Substitutions in a Minibinder Against DinB

The target is the damage-inducible protein DinB from Shimazuella.

Target sequence: MFVTIEQFRNESKGLLANTQKLFDTLTDASLEQKITSDHRSLGQIAWHLVESIQLLSMVGLTLPTAKADESQLKSAKYIANQYKKMTESLLNAVTTQWNDQSLQESKELFGQVWKNGETLRFTVINHTIHHCGQMTVLMRQAGLSIPGLFGPTKEDQIAQGKVPLV

Starting binder sequence: MKEELELIKEAIKSGSPGSESKVMELFEKYSEIVDSGNASSEQKKIVNDIGWKVFFGEDPDLEEVVSLMEKFLSQ

Predicted structure:
């Protein structure tokens, strides 16, 4: 749970910047990568992250909506740019529209009553980390090189003259 | 809303990459009805279920979501 706006800003800024690195690595072709036809594609997960930011308007933040037509949903560059715009808008909205007391206020979201500081933890931090994990697996399956997020990648270790674990 | 729902069904059948976004757009309209106080308690439960499935469900079953949206309209 976040109890100060500064805690949220500091923790989310690093995570969202690292997630932007994944978005910037996407290619148009990679967006079609799936585990099977019954699962979201890489592009669908990426766009879901972009759209999910506007969820916080349901708990009292004024935020833009992300929109894309079908050709824009096939553009990795468009999706990455929209992620940047939406995450910048989120950080600005939380820092200018809310204060530390706002984080102690309770709001209902889908029948659950949470403090706004809990909602930010679940919907921004935990949700983004979860989908980043899905994205890195699908990006590897699509043949992409993954930027280091929490530690060195296979590519980072090879560049350092090391033998990767697998 | 019925017309919009039929367009969503068509998008799902054709495998359109925008199917989830169309579902999200219609969900927002349902949420506005609930927030305005013009919804029954059953309609509110349906919207809450849709919201959980769409935002936090893994690989949401869009046909199931459409069925819930039809149930909302029939209330």
């Amino acid at each position: 749970m976040f109890v100060t706006i500064e805690q949220f800003r500091n923790e989310s800024k690093g995570l969202l910047a690292n997630t932007q690195k994944l978005f910037d690595t996407l290619t148009d072709a990679s967006l079609e990568q799936k585990i099977t036809s019954d699962h979201r594609s890489l592009g669908q997960i990426a766009w879901h992250l972009v759209e999910s930011i506007q969820l916080l308007s349901m708990v009292g933040l004024t935020l833009p909506t992300a929109k894309a037509d079908e050709s824009q949903l096939k553009s990795a560059k468009y999706i990455a740019n929209q992620y940047k715009k939406m995450t910048e808008s989120l950080l600005n909205a939380v820092t200018t529209q809310w204060n530390d007391q706002s984080l102690q206020e309770s709001k209902e979201l889908f029948g659950q009553v949470w403090k706004n500081g809990e909602t930010l933890r679940f919907t921004v931090i935990n949700h983004t980390i979860h989908h980043c994990g899905q994205m890195t697996v699908l990006m590897r399956q699509a043949g992409l090189s993954i930027p280091g997020l929490f530690g060195p990648t296979k590519e980072d270790q090879i560049a350092q003259g090391k033998v990767p674990l697998v | 809303m019925k017309e919009e729902l039929e367009l969503i069904k068509e998008a799902i059948k054709s495998g359109s990459p925008g199917s989830e976004s169309k579902v999200m757009e219609l969900f927002e309209k349902y949420s506005e009805i609930v927030d305005s106080g013009n919804a029954s308690s059953e309609q509110k439960k349906i919207v809450n279920d849709i919201g959980w499935k769409v935002f936090f469900g893994e690989d949401p079953d869009l046909e199931e979501v459409v069925s819930l949206m039809e149930k909302f309209l029939s209330q």

None of these binders was made or tested in a laboratory; all structures and binding effects are predictions.

Binder Phe27, in helix 2, rests against target Met58 and Phe110. With the starting binder as the reference, what does F27T do?

Result: The design ranks about the same, and the reference stays, since only a better-ranked design replaces it. Thr27 makes no lasting target contact, and binder Phe55 loses its backbone hydrogen bond to target His127. The ring at position 27 seems dispensable.

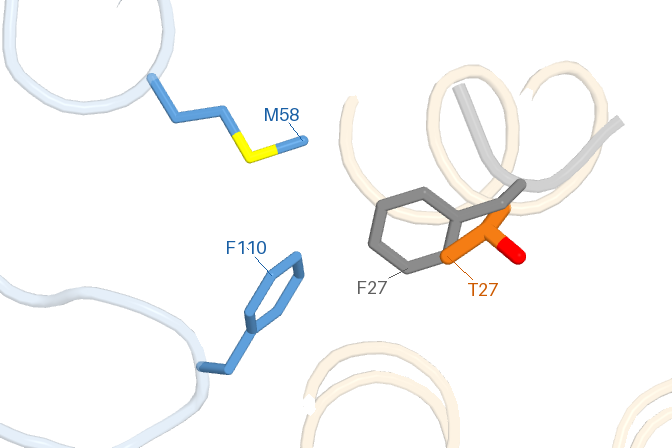
F27T with the old side chain in gray, the new one in orange, and target Met58 and Phe110 in blue. These views use one predicted model apiece and draw its polar contacts as dashes; some don't hold up in repeat predictions, and the text doesn't count them.

Binder Glu58, in a loop, lies against target His130 and hydrogen-bonds to it and to Gln134. How does E58L fare?

Result: Predicted affinity falls. Leu58 still touches His130 but bonds to Gln134 only through its backbone, and neighboring binder Asp59 loses its hydrogen bonds to target His39 and Arg40. This polar site probably prefers a side chain that accepts hydrogen bonds.

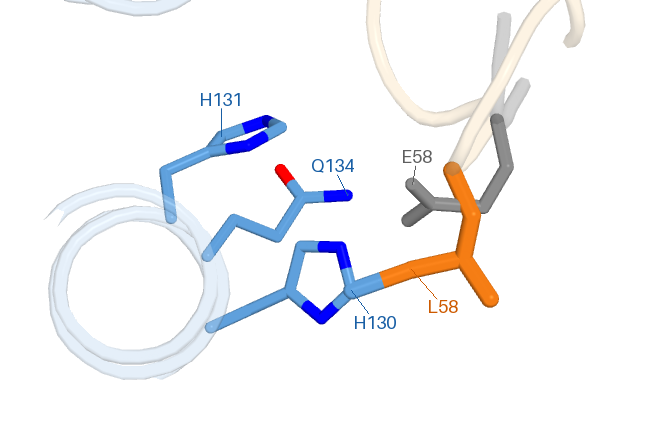
E58L beside target His130, His131 and Gln134.

Binder Phe55, in helix 3, contacts target Ser52, Leu55 and Phe110, while its backbone hydrogen-bonds to His48 and His127. Binder Pro60, in a loop, leans on target Arg40. What follows from F55W/P60V?

Result: The pair is expected to hurt. Trp55 keeps the ring's contacts and adds target Glu51, but loses the His127 bond. Val60 hardly reaches Arg40, and binder Asp59 loses its hydrogen bonds to the target. Proline's rigidity may hold this loop in place, though this design cannot separate the substitutions.

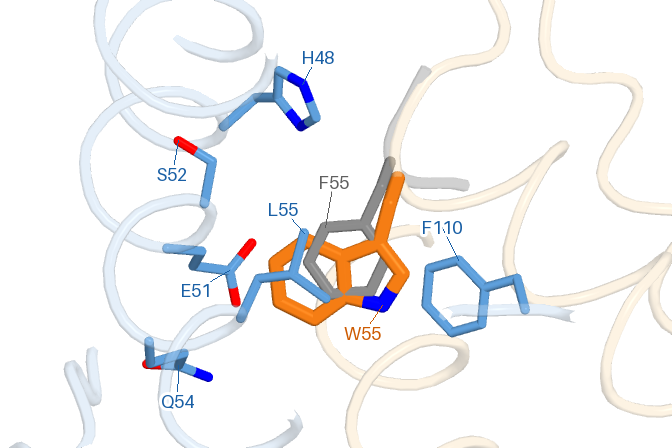
F55W among target His48, Glu51, Ser52, Leu55 and Phe110.

Binder Ser21, in helix 2, hydrogen-bonds to target Trp47 and Glu51, while binder Gly51, in helix 3, only brushes target Phe110. Where does S21E/G51M rank?

Result: It ranks far worse. The binder can no longer be placed reliably on the target, so there are no contacts to interpret. One possibility is that a longer, negative side chain at position 21 crowds the site and repels target Glu51, but the added methionine could also contribute.

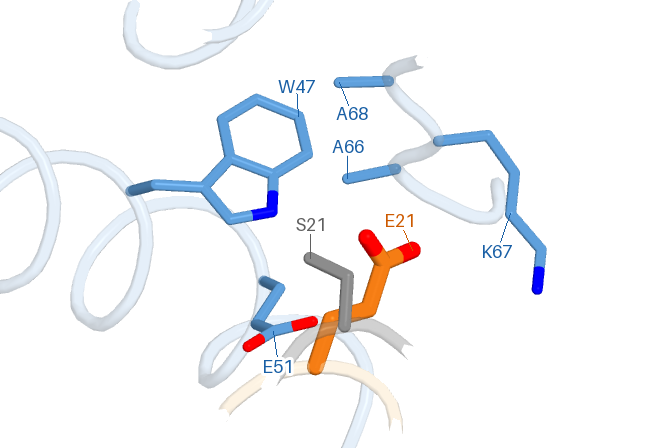
S21E near target Trp47, Glu51 and Ala68.

In the binder's loops, Ser16 hydrogen-bonds to target Glu70, and Pro60 meets target Arg40. What is the effect of S16G/P60I?

Result: This design ranks worse than the reference. Gly16 has no consistent partner, Ile60 only grazes Arg40, and hydrogen bonds disappear from binder Ser21 to target Glu51 and from binder Asp59 to Arg40. Gaining a glycine and losing a proline can each loosen a loop, so either could be responsible.

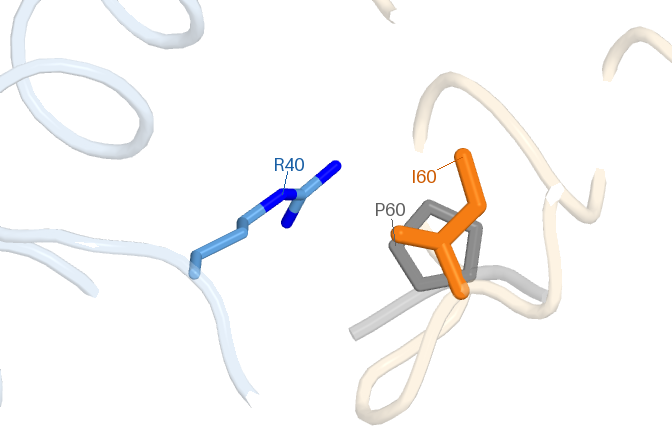
P60I next to target Arg40.

Binder Glu28, in helix 2, hydrogen-bonds to target Gln54. What happens when E28R reverses its charge?

Result: Predicted affinity is essentially unchanged, and Glu28 is retained. Arg28 makes only marginal contact with Gln54, which suggests that neither the original hydrogen bond nor the sign of the charge matters much here.

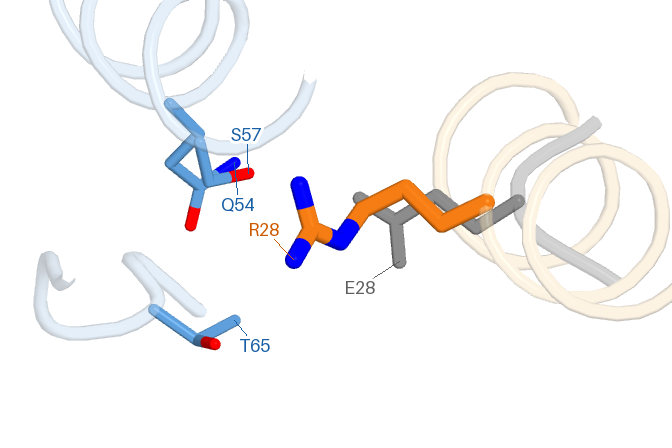
E28R with target Gln54, Ser57 and Thr65.

Binder Pro17, in a loop, lightly touches target Gln44, Glu70, Leu73 and Lys74. Binder Glu20, in helix 2, forms a salt bridge with target Arg40. How does P17E/E20Y compare with the reference?

Result: Predicted affinity falls sharply. Glu17 merely skims Gln44, and Tyr20 lies against Arg40 without a charge to pair with it. Binder Ser21 also loses both hydrogen bonds to the target. Removing the salt bridge may unseat helix 2, although a new acid near target Glu70 could be unfavorable too.

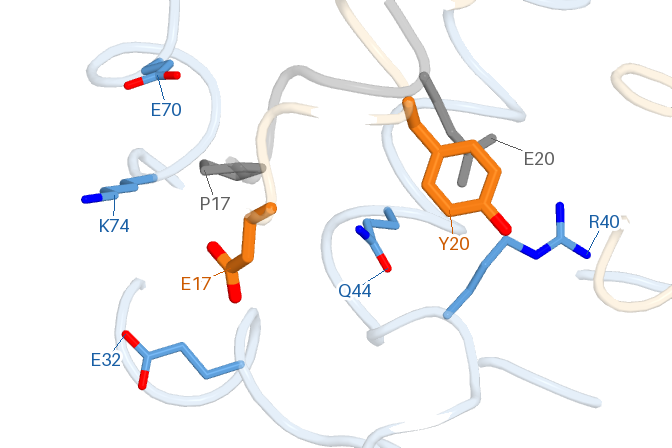
P17E/E20Y with target Arg40, Gln44, Glu70 and Lys74.

The ring of binder Phe55 sits against target Ser52, Leu55 and Phe110, and binder Glu58 hydrogen-bonds to target His130 and Gln134. What does F55Q/E58L do?

Result: The combination is expected to hurt a great deal. Gln55 keeps the backbone bonds to target His48 and His127 but loses Ser52, and Leu58 touches His130 with neither hydrogen bond left. The drop exceeds that of E58L alone, so trading the ring for a polar amide on a largely hydrophobic surface probably adds a cost.

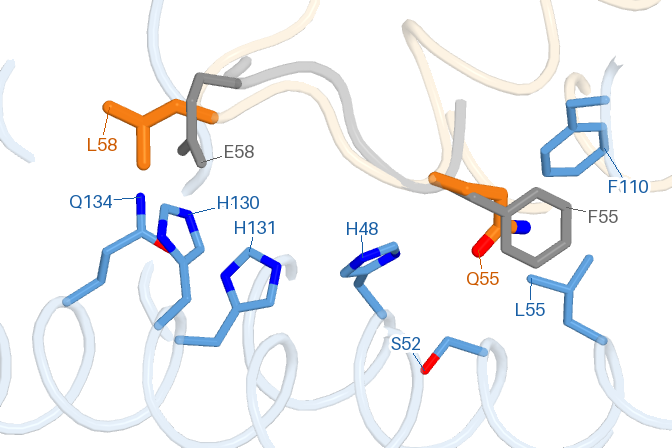
F55Q/E58L among target His48, Ser52, Leu55, Phe110, His130 and Gln134.

Binder Trp52, in helix 3, spreads across target Phe110, Gln112, Trp114 and Phe122, and hydrogen-bonds to the backbone of Phe110. What comes of W52I?

Result: The ranking hardly moves, and Trp52 stays. Ile52 contacts only Phe110, and binder Phe55 and Phe56 both lose their interactions with target His127. The contacts do not explain why so many losses are tolerated.

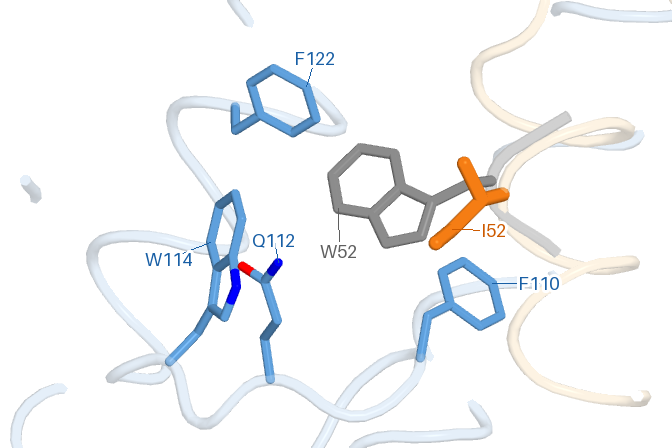
W52I facing target Phe110, Gln112, Trp114 and Phe122.

Binder Gly18, in helix 2, has only faint contact with target Glu70 and Leu73. How does G18L change the prediction?

Result: Predicted affinity rises, and this design becomes the reference. Leu18 settles against target Asp69, Glu70 and Leu73. It likely fills space that glycine left empty, burying nonpolar surface against Leu73 and the carbon atoms of the two acidic residues. Leucine also favors a helix more than glycine does.

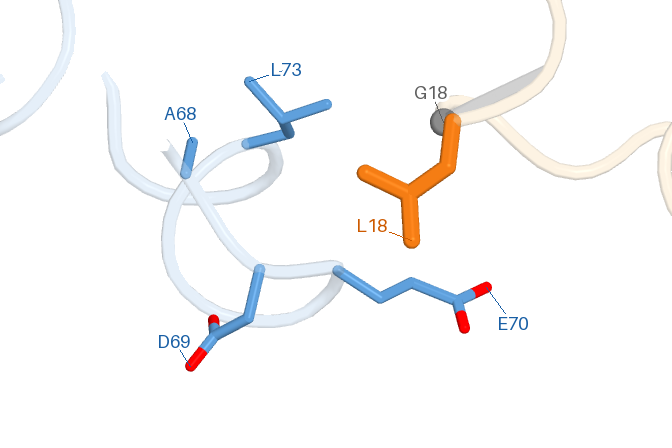
G18L beside target Ala68, Asp69, Glu70 and Leu73.

In the new reference, binder Glu28 still hydrogen-bonds to target Gln54. What is the effect of E28F?

Result: The substitution is expected to help, and it joins G18L in the reference. Phe28 gives up the hydrogen bond but lies against both Gln54 and target Met58. Since arginine made little difference here, the gain probably comes from covering the methionine with a hydrophobic ring, rather than from simply removing the acid.

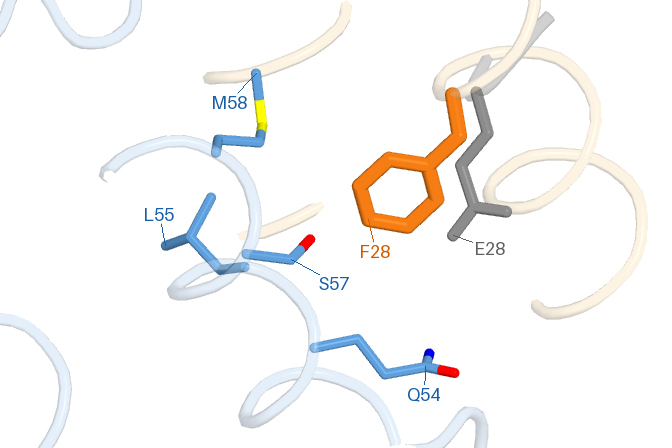
E28F with target Gln54, Leu55, Ser57 and Met58.

Binder Met24, in helix 2, lies alongside target Glu51. Where does M24K rank?

Result: It is about level with the reference, so Met24 remains. Lys24 keeps the contact, forms a salt bridge with Glu51 and hydrogen-bonds to target His48. It also brings a positive charge close to target Arg40, and binder Phe28 loses touch with target Gln54. These gains and costs may cancel.

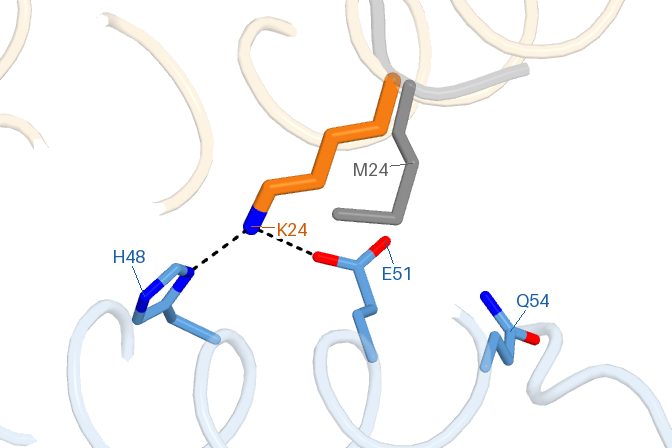
M24K near target His48, Glu51 and Gln54.

Binder Phe56, in helix 3, nestles among target Leu55, Phe110, Phe122, Thr123 and His127. How does F56M fare?

Result: The design ranks far worse. Met56 holds none of those contacts and only grazes target His48 and His131. Distant interactions change too, as binder Ser16 loses its bond to target Glu70 and binder Leu18 leaves target Asp69. A flexible methionine apparently cannot stand in for the flat ring, which may position the whole binder.

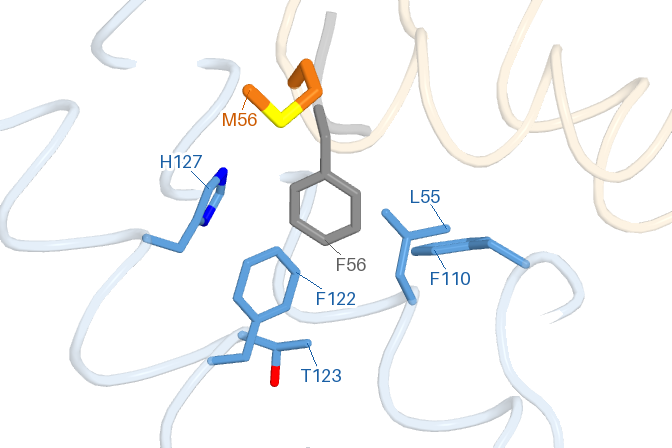
F56M among target Leu55, Phe110, Phe122, Thr123 and His127.

Binder Pro17 now rests on target Glu70 and Leu73, while binder Glu58 hydrogen-bonds to target His130 and Gln134. What follows from changing both loop residues with P17L/E58D?

Result: This design ranks better, and both substitutions pass into the reference. Leu17 contacts target Leu73 and Lys74, and its backbone hydrogen-bonds to Glu70, plausibly through the amide hydrogen that proline lacks. The shorter Asp58 preserves the interactions of glutamate. The new contacts are at position 17, but neither substitution was tried alone, so the credit belongs to the pair.

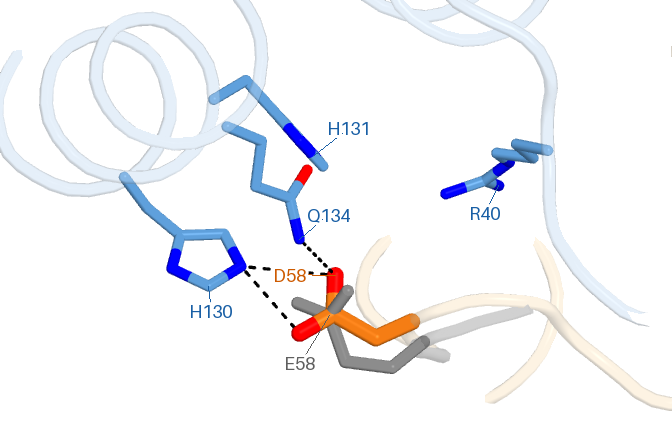
E58D with target Arg40, His130, His131 and Gln134.

Binder Met24 touches target Glu51, and binder Gly51 is just within reach of target Phe110. What does M24D/G51M do?

Result: Predicted affinity falls. Asp24 puts a negative charge beside target Glu51. Met51 gains contact with Phe110, but binder Trp52 loses both its packing and its hydrogen bond there, and binder Leu18 parts from target Leu73. Charge repulsion, crowding by the methionine, or both could account for the decline.

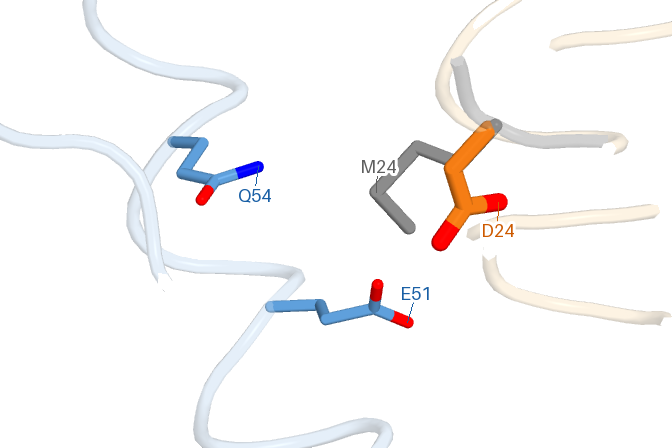
M24D next to target Glu51 and Gln54.

In helix 3, binder Asn48 contacts target Phe110 and hydrogen-bonds to the backbone of Gly111, while binder Phe55 covers target Ser52, Leu55 and Phe110. How does N48E/F55V compare with the reference?

Result: Together they are expected to hurt. Glu48 keeps the asparagine's interactions but approaches target Glu108, which carries the same charge. Val55 retains the backbone hydrogen bonds yet no longer reaches Ser52. The cause may be repulsion or the smaller side chain at position 55, and this design cannot tell them apart.

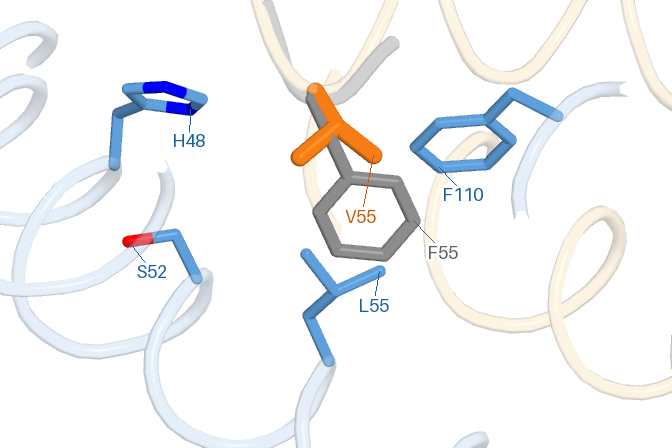
F55V beside target His48, Ser52, Leu55 and Phe110.

Binder Trp52 still spans target Phe110, Gln112, Trp114 and Phe122, with a hydrogen bond to the Phe110 backbone. What happens with W52M?

Result: There is no clear change in predicted affinity, and the reference stands. Like isoleucine before it, Met52 touches only Phe110. A hydrophobic contact with that ring may be all this position needs to supply.

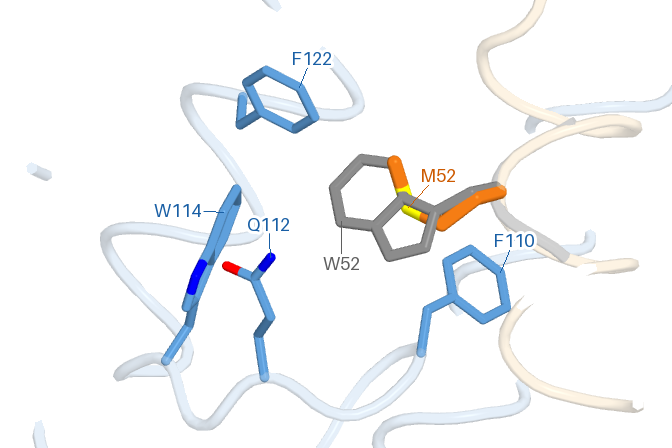
W52M facing target Phe110, Gln112, Trp114 and Phe122.

Binder Phe55 meets target Ser52, Leu55 and Phe110 with its ring, and His48 and His127 with its backbone. What does F55W do on its own?

Result: The design ranks about the same, and Phe55 is kept. Trp55 reproduces the packing and both backbone hydrogen bonds, so the site appears to have room for a larger ring. This points toward P60V as the cause of the decline with F55W/P60V, although the reference has changed since then.

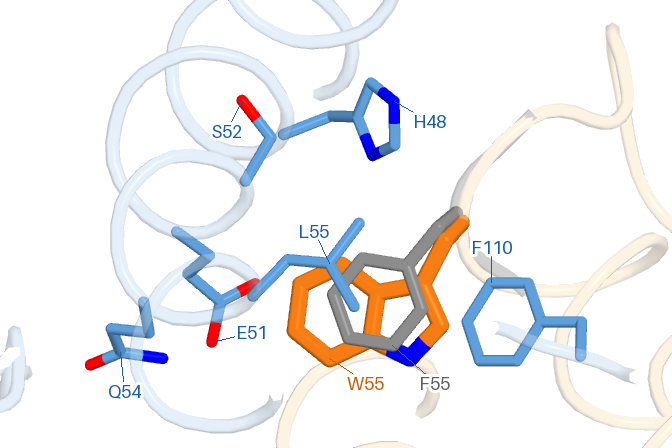
F55W with target His48, Glu51, Ser52, Gln54, Leu55 and Phe110.

The best design carries P17L/G18L/E28F/E58D. It ranks far better than the starting binder, and its interface is predicted with confidence.

Final binder sequence: MKEELELIKEAIKSGSLLSESKVMELFFKYSEIVDSGNASSEQKKIVNDIGWKVFFGDDPDLEEVVSLMEKFLSQ

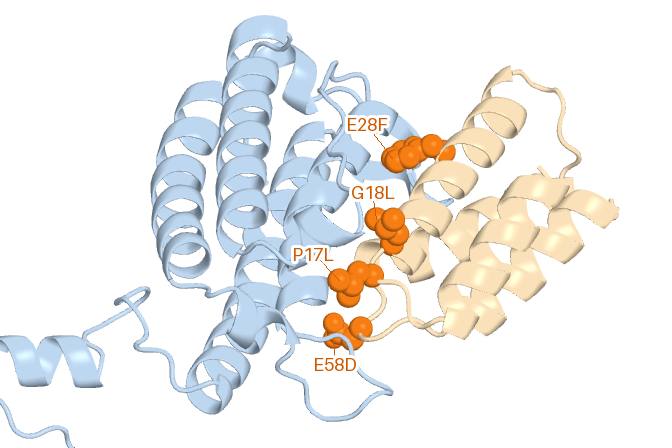
The final complex, with the target in pale blue, the binder in pale orange, and the side chains that differ from the start as orange spheres.

Against this target, the predictions favor aromatic residues in binder helix 3, set against the hydrophobic surface around target Leu55 and Phe110. Binder Phe56 is the clearest anchor, since even methionine is a poor replacement, and position 55 accepts phenylalanine or tryptophan. They also favor added hydrophobic packing from helix 2, with Leu18 against target Leu73 and Phe28 against target Met58. Leu17, introduced together with Asp58, extends the first of these patches. Binder positions 27 and 52 tolerate smaller side chains despite the contacts their rings make.

Around this core, the predictions favor keeping the polar pairings: an acid at binder position 58 for target His130 and Gln134, binder Glu20 for target Arg40, and binder Ser21 for target Trp47 and Glu51, along with binder Ser16 and Pro60 in the loops. They disfavor leucine at position 58 and new acids at binder positions 21, 24 and 48, which face target Glu51 or Glu108. Apart from position 58, this polar and loop advice rests on paired substitutions and is therefore less certain.